Client: My target is the carrier domain of novobiocin biosynthesis protein H from Streptomyces niveus: GPRTPAEKVLCDIFRDLFDLVEIDVRSNFFEMGGNSILAVDLIQRAQEAGLTLMPRTVIDHPTIEQLAAIATLEE

My starting nanobody is: EVQLVESGGGLVQPGRSLTLSCAASGSLSDIYVYGWYRQAPGKQRELVAAIQGGRTLYADSVKGRFTISRDNAKNSIYLQMNSLRPEDTALYYCARIDWTEEQSFYWGQGTQVTVSS

Structure prediction before any mutation:
């Protein structure tokens, strides 16, 4: 399960995007069926929750665990 | 190089409508996501709407009021904005997003929309 606030936020977003009840922090965004327009949605939802993600970060680090470790929290 | 030129902004009263246009210098492609973003003074640029092929995406704050569309023959992306509110006041940018490149976003210069009585 999610261990950090950023992981919890991203888990909620992934569950909403993929319409799932449960999700693993090691699940890969693109292997789950993610695509370019869903990645735009992910970035916007993260920003609304106070997490800044760059497009290249999503491509290079496609799991919740990876994104949470890199995401910039808004202060 | 792609160039994006926005137009159609202006000053309007609350409840009115505007159509924004974005002319691209080259052919549109389903490989890219095309979108409208907006930035109010002192705030982060935020997504308004995006389109890729037949798929669309809208920010919650504009769902039901705004519609994005594209016209491949005119190399143009449109944003129909209905029931405008003062909080829609912002500089609106057209964007092309290419997830295969390190510089994923290409931006226009923006067109100002001001909603005020």
């Amino acid at each position: 399960g999610p261990r950090t606030p950023a992981e919890k936020v991203l888990c909620d977003i992934f569950r909403d995007l993929f319409d799932l009840v449960e999700i693993d922090v090691r699940s890969n965004f693109f292997e789950m069926g993610g695509n370019s327009i869903l990645a735009v949605d992910l970035i916007q939802r993260a920003q609304e929750a106070g997490l800044t993600l760059m497009p290249r970060t999503v491509i290079d680090h496609p799991t919740i665990e990876q994104l949470a470790a890199i995401a910039t929290l808004e202060e | 190089e792609v160039q994006l030129v926005e137009s159609g902004g202006g000053l309007v009263q609350p409840g009115r409508s505007l159509t924004l246009s974005c002319a691209a210098s080259g052919s549109l492609s389903d490989i890219y996501v095309y979108g409208w973003y907006r930035q109010a003074p002192g705030k982060q640029r935020e997504l308004v709407a995006a389109i890729q092929g037949g798929r669309t995406l809208y920010a919650d704050s504009v769902k039901g009021r705004f519609t994005i569309s594209r016209d491949n023959a005119k190399n143009s992306i449109y944003l129909q904005m209905n029931s405008l509110r003062p909080e829609d006041t912002a500089l609106y940018y057209c964007a092309r997003i290419d997830w295969t490149e390190e510089q994923s976003f290409y931006w226009g210069q923006g067109t100002q929309v001001t909603v005020s009585s």

How does it sit?

Consultant: The structures and outcomes here are computed predictions, not measurements. Numbering runs sequentially along each chain.

The site is mostly helical. The binder's V33 in CDR1 and A50, Q52, R55 and L57 in CDR2 gather around target I37. In CDR3, W99 lies across target S36, A39, V40, I43, P55 and I59, while S104 and F105 rest against P55. Framework L47 meets target V40 and Q44, and the binder's own Q44 and R45 reach target Q47.

Client: What does L57R do? That leucine touches target I37, V40 and D41.

Consultant: The modelled interaction stays about the same, so the start remains the working design. Arginine keeps I37 and forms a salt bridge with D41, but leaves V40 and approaches the like charge of target R45. Those effects may cancel.

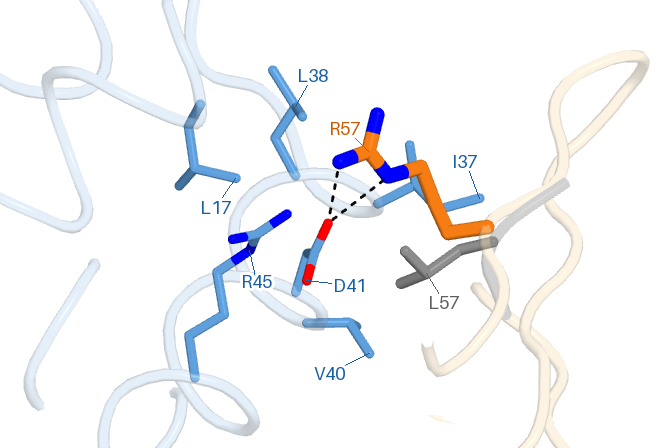
L57R, with the old side chain gray, the new one orange, and target residues including I37, V40, D41 and R45 blue. Only one of the repeated predictions is pictured each time, with dashes for its possible hydrogen bonds; the text counts only contacts that most of the models share.

Client: And R55S, replacing an arginine that leans on target I37?

Consultant: There is no real change. Serine still meets I37, suggesting that a long side chain is unnecessary.

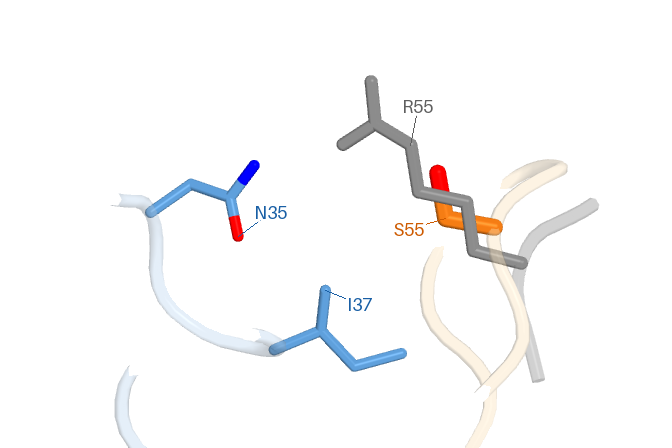
R55S beside target N35 and I37.

Client: Suppose R55F comes with F105K? The old residues touch target I37 and P55, respectively.

Consultant: The modelled interaction gets weaker. F55 keeps I37, but K105 has no lasting target contact. Losing the ring against the proline is the likely cost, though this step doesn't separate the swaps.

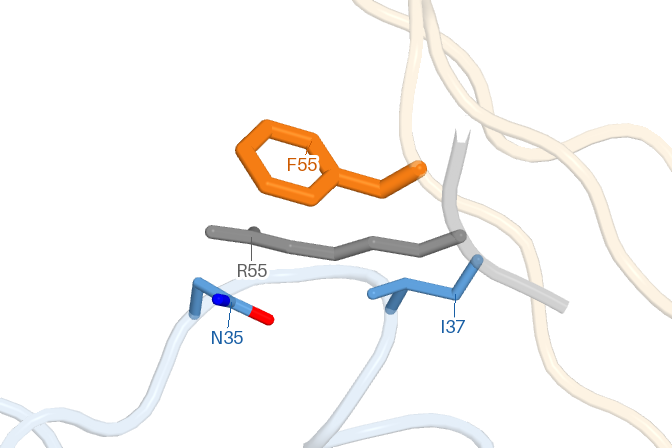
R55F near target N35 and I37.

Client: What about R55K, at that same contact with target I37?

Consultant: The prediction holds level. Lysine preserves the charge and the contact, and although binder V33 slips off I37, there is no evident cost.

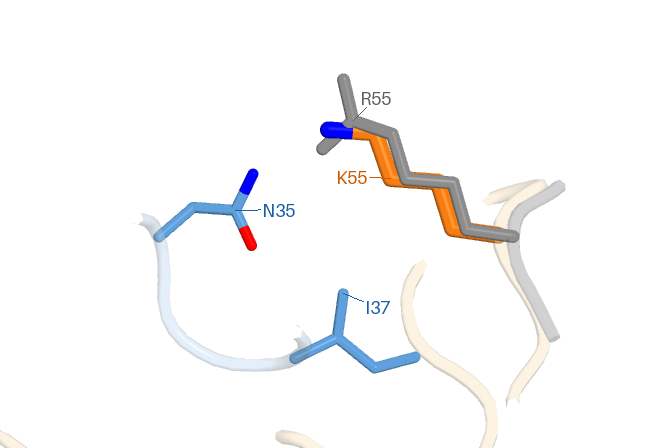
R55K with target N35 and I37.

Client: How do I51V and Q52K fare? I51 only grazes target I37, while Q52 lies against it.

Consultant: They make little difference, so the working design is still the start. K52 trades I37 for a hydrogen bond to target S36, perhaps an even exchange, and binder V33 again leaves I37.

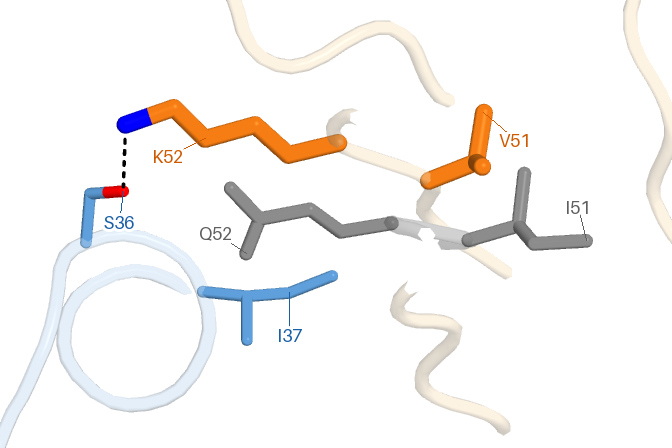
Q52K and I51V beside target S36 and I37.

Client: What happens with F105Y, where the ring rests on target P55?

Consultant: The modelled interaction gets stronger, and Y105 joins the working design. Tyrosine stays on P55, binder I97 now meets that proline too, and T100 gains a backbone hydrogen bond to target R56. Aromatic rings suit proline's flat surface, and the added hydroxyl may help CDR3 settle around it.

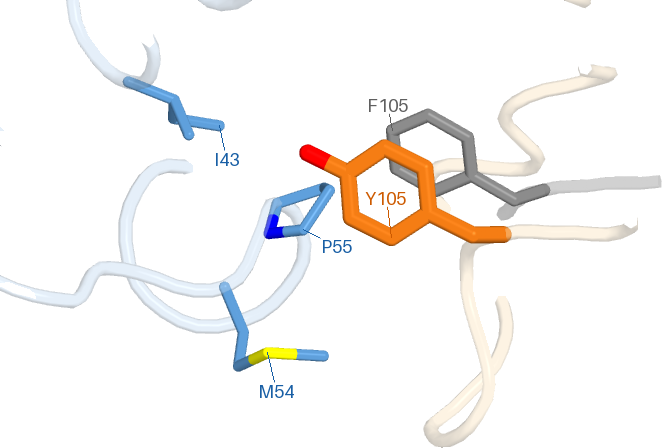
F105Y with target I43, M54 and P55.

Client: On that design, what about R55T with E101R? R55 contacts target I37, and E101 just brushes target R56.

Consultant: The result is much the same, and neither swap is kept. T55 holds I37, R101 remains marginal, and binder W99 gains a backbone hydrogen bond to R56. Position 101 may be too peripheral for its charge to matter.

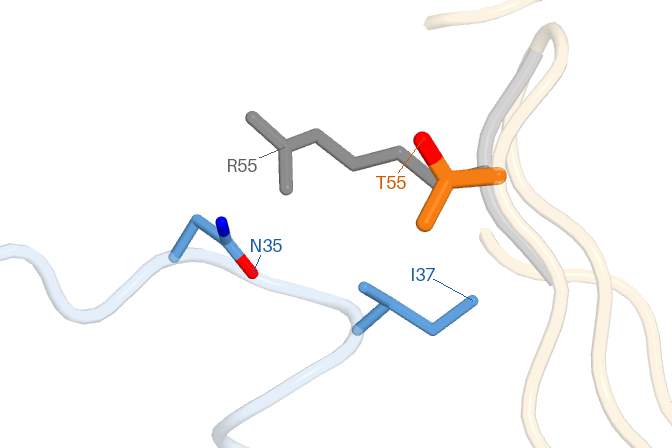
R55T next to target N35 and I37.

Client: And I97V, shortening a side chain that now touches target P55?

Consultant: This step strengthens the modelled interaction, so V97 is carried forward. Valine still meets P55, while binder T100 loses its hydrogen bond to target R56. The contacts don't explain the gain; possibly the smaller branched side chain fits more comfortably.

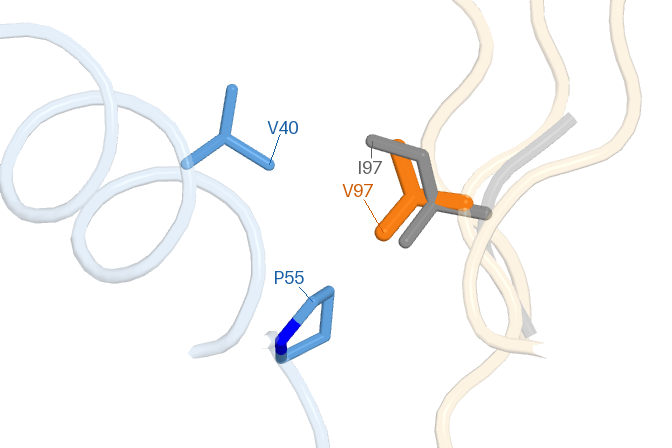
I97V beside target V40 and P55.

Client: S104 also sits against target P55. What does S104W do?

Consultant: It weakens the modelled interaction, and serine stays. Tryptophan reaches target P55, R56 and I59, but binder V97 loses P55 and Y105 loses a contact with target M54. The bulky ring probably displaces its neighbours.

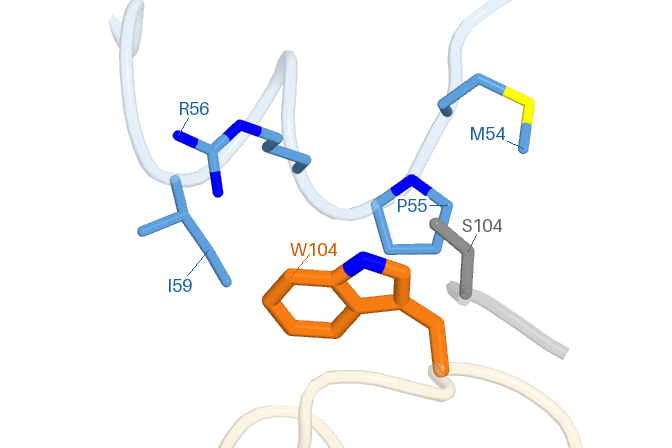
S104W among target M54, P55, R56 and I59.

Client: What about W99Y? Here the tryptophan covers target S36, A39, V40, P55 and I59.

Consultant: Predicted binding is essentially unchanged, so the swap isn't adopted. Tyrosine covers most of that patch and hydrogen-bonds to the backbone of S36 and V40, which may compensate for its smaller ring.

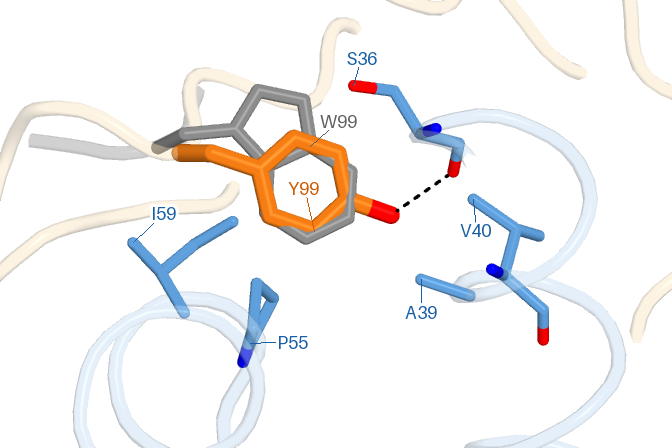
W99Y with target S36, A39, V40, P55 and I59.

Client: And V97A, trimming the valine on target P55?

Consultant: The modelled interaction gets far weaker, so valine stays. Alanine loses P55 and hardly reaches target V40, probably leaving a gap. Of the three sizes tried here, the middle one is favored.

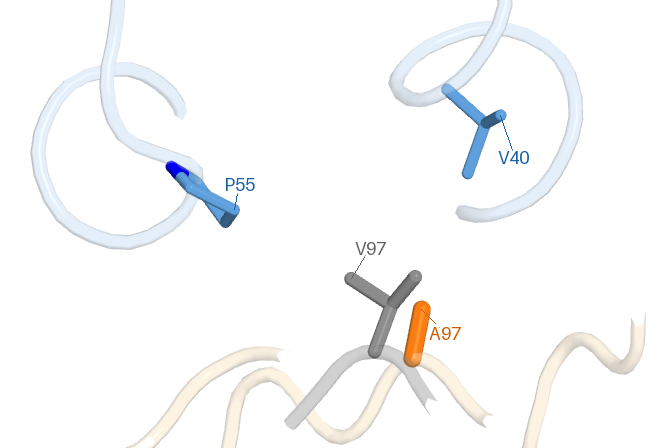
V97A near target V40 and P55.

Client: How about Q52Y with D98V? Q52 now lies against target I37 and hydrogen-bonds to its backbone, while D98 skims target P55.

Consultant: That pair greatly weakens the modelled interaction and is dropped. Y52 touches target S36 and I37 without the hydrogen bond, V98 stays peripheral, and binder Y105 loses target M54. Crowding at 52 or an altered CDR3 shape could be responsible, but neither swap is tested alone.

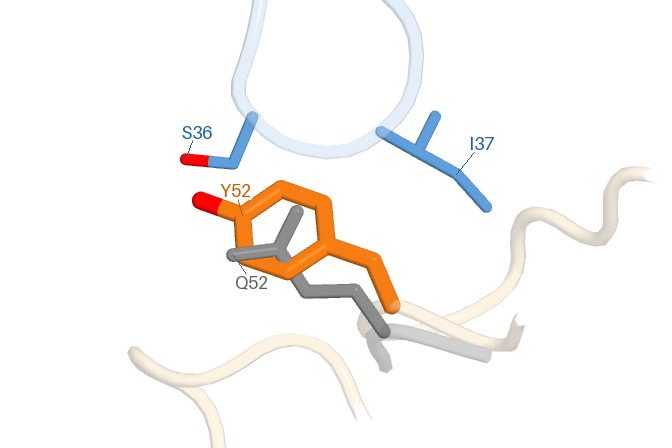
Q52Y beside target S36 and I37.

Client: What if W99E accompanies E101Q? W99 spans the patch from target S36 to I59, and E101 scarcely meets target R56.

Consultant: The modelled interaction holds steady, and the working design stands. E99 keeps S36, P55 and I59 and hydrogen-bonds to S36, while Q101 stays marginal. Binder T100 also regains its backbone bond to R56, so polar contacts may offset the reduced packing.

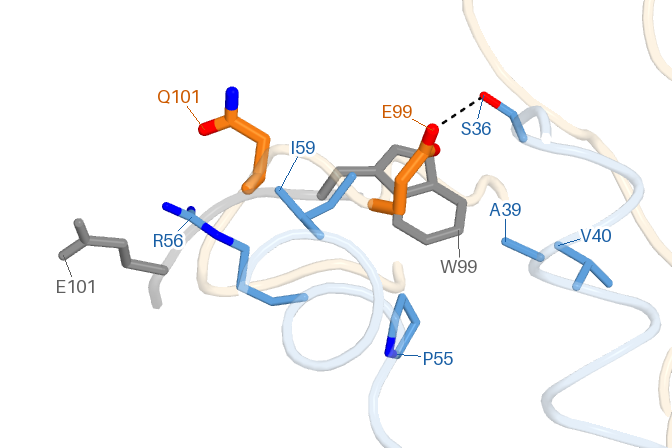
W99E and E101Q with target residues including S36, P55, R56 and I59.

Client: And D98S with W99F? D98 is at the fringe of target P55, and W99 covers that same patch.

Consultant: Together they make the modelled interaction stronger, and both enter the working design. S98 remains at the fringe, while F99 keeps tryptophan's contacts and adds target I43. Phenylalanine may fit this largely nonpolar surface better, though removing the charge at 98 could also contribute.

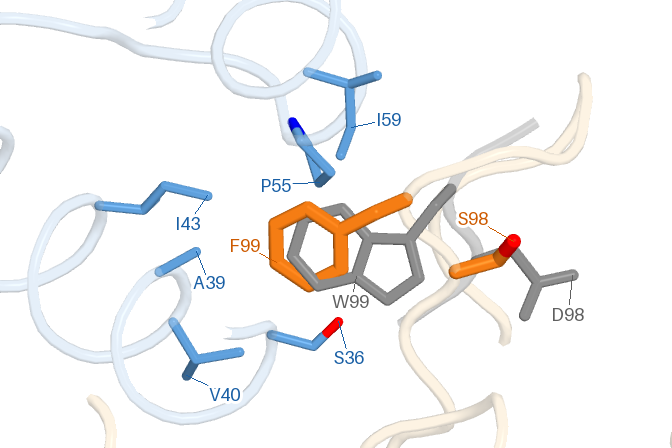
W99F and D98S with target S36, A39, V40, I43, P55 and I59.

Client: What does R55E do, reversing the charge beside target I37?

Consultant: Very little changes in the prediction, and arginine stays. Glutamate also lies against I37, a nonpolar contact that seems indifferent to charge.

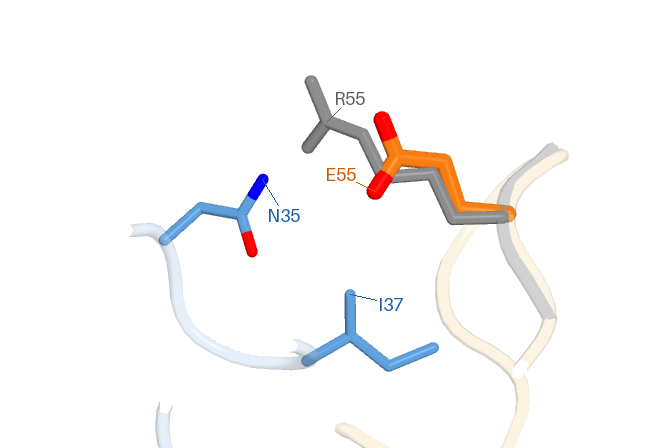
R55E near target N35 and I37.

Client: And T100Y, where threonine only brushes target R56?

Consultant: The modelled interaction is about as strong as before, so T100 remains. Tyrosine reaches target I59, perhaps too near the rim to add much.

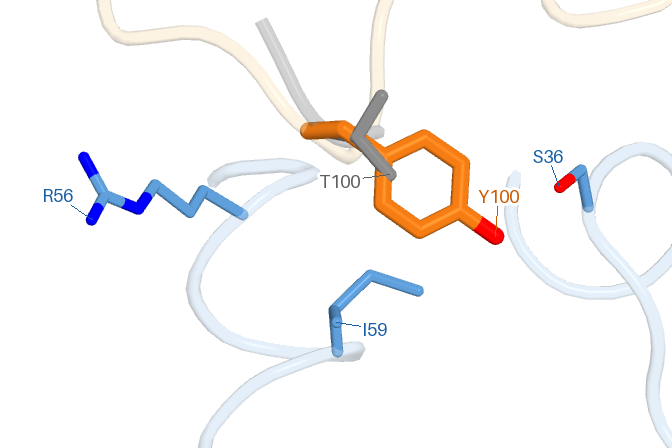
T100Y with target S36, R56 and I59.

Client: What about R55T alone, at the contact with target I37?

Consultant: It comes out level and isn't kept. Threonine meets I37, as every residue tried there does, which probably explains the tolerance.

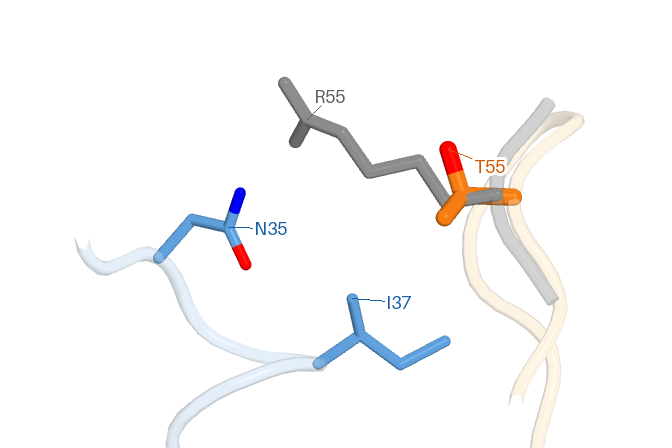
R55T beside target N35 and I37.

Client: Which design ranks highest overall?

Consultant: The one carrying I97V, D98S, W99F and F105Y: EVQLVESGGGLVQPGRSLTLSCAASGSLSDIYVYGWYRQAPGKQRELVAAIQGGRTLYADSVKGRFTISRDNAKNSIYLQMNSLRPEDTALYYCARVSFTEEQSYYWGQGTQVTVSS

Its modelled interaction is far stronger than the start's, and its interface is predicted with confidence.

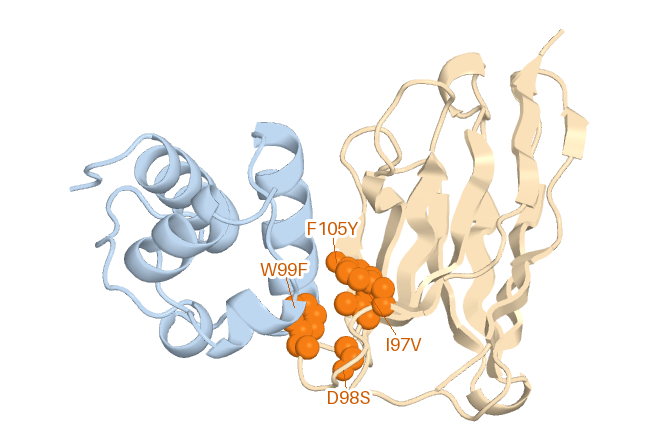
The whole final complex, with the target pale blue, the binder pale orange and side chains that differ from the start as orange spheres.

Client: So what does this target want from a binder?

Consultant: The predictions favor well-fitted nonpolar cover for target I37, V40 and P55. Around P55, that means valine at binder position 97, tyrosine at 105 and a small serine at 104. Phenylalanine at 99, paired with serine at 98, does best on the neighbouring patch, although polar residues that hydrogen-bond there can match tryptophan.

Binder V33, A50, Q52 and L57 enclose target I37, with Q52 bonding to its backbone, while framework L47 covers target V40. Binder position 55 accepts varied side chains, and 100 and 101 appear tolerant on thinner evidence.

The predictions argue against alanine at 97 and tryptophan at 104, and, less directly, against lysine at 105. They also disfavor Q52Y combined with D98V. An extra contact appears worth little if it disturbs the packing around target P55.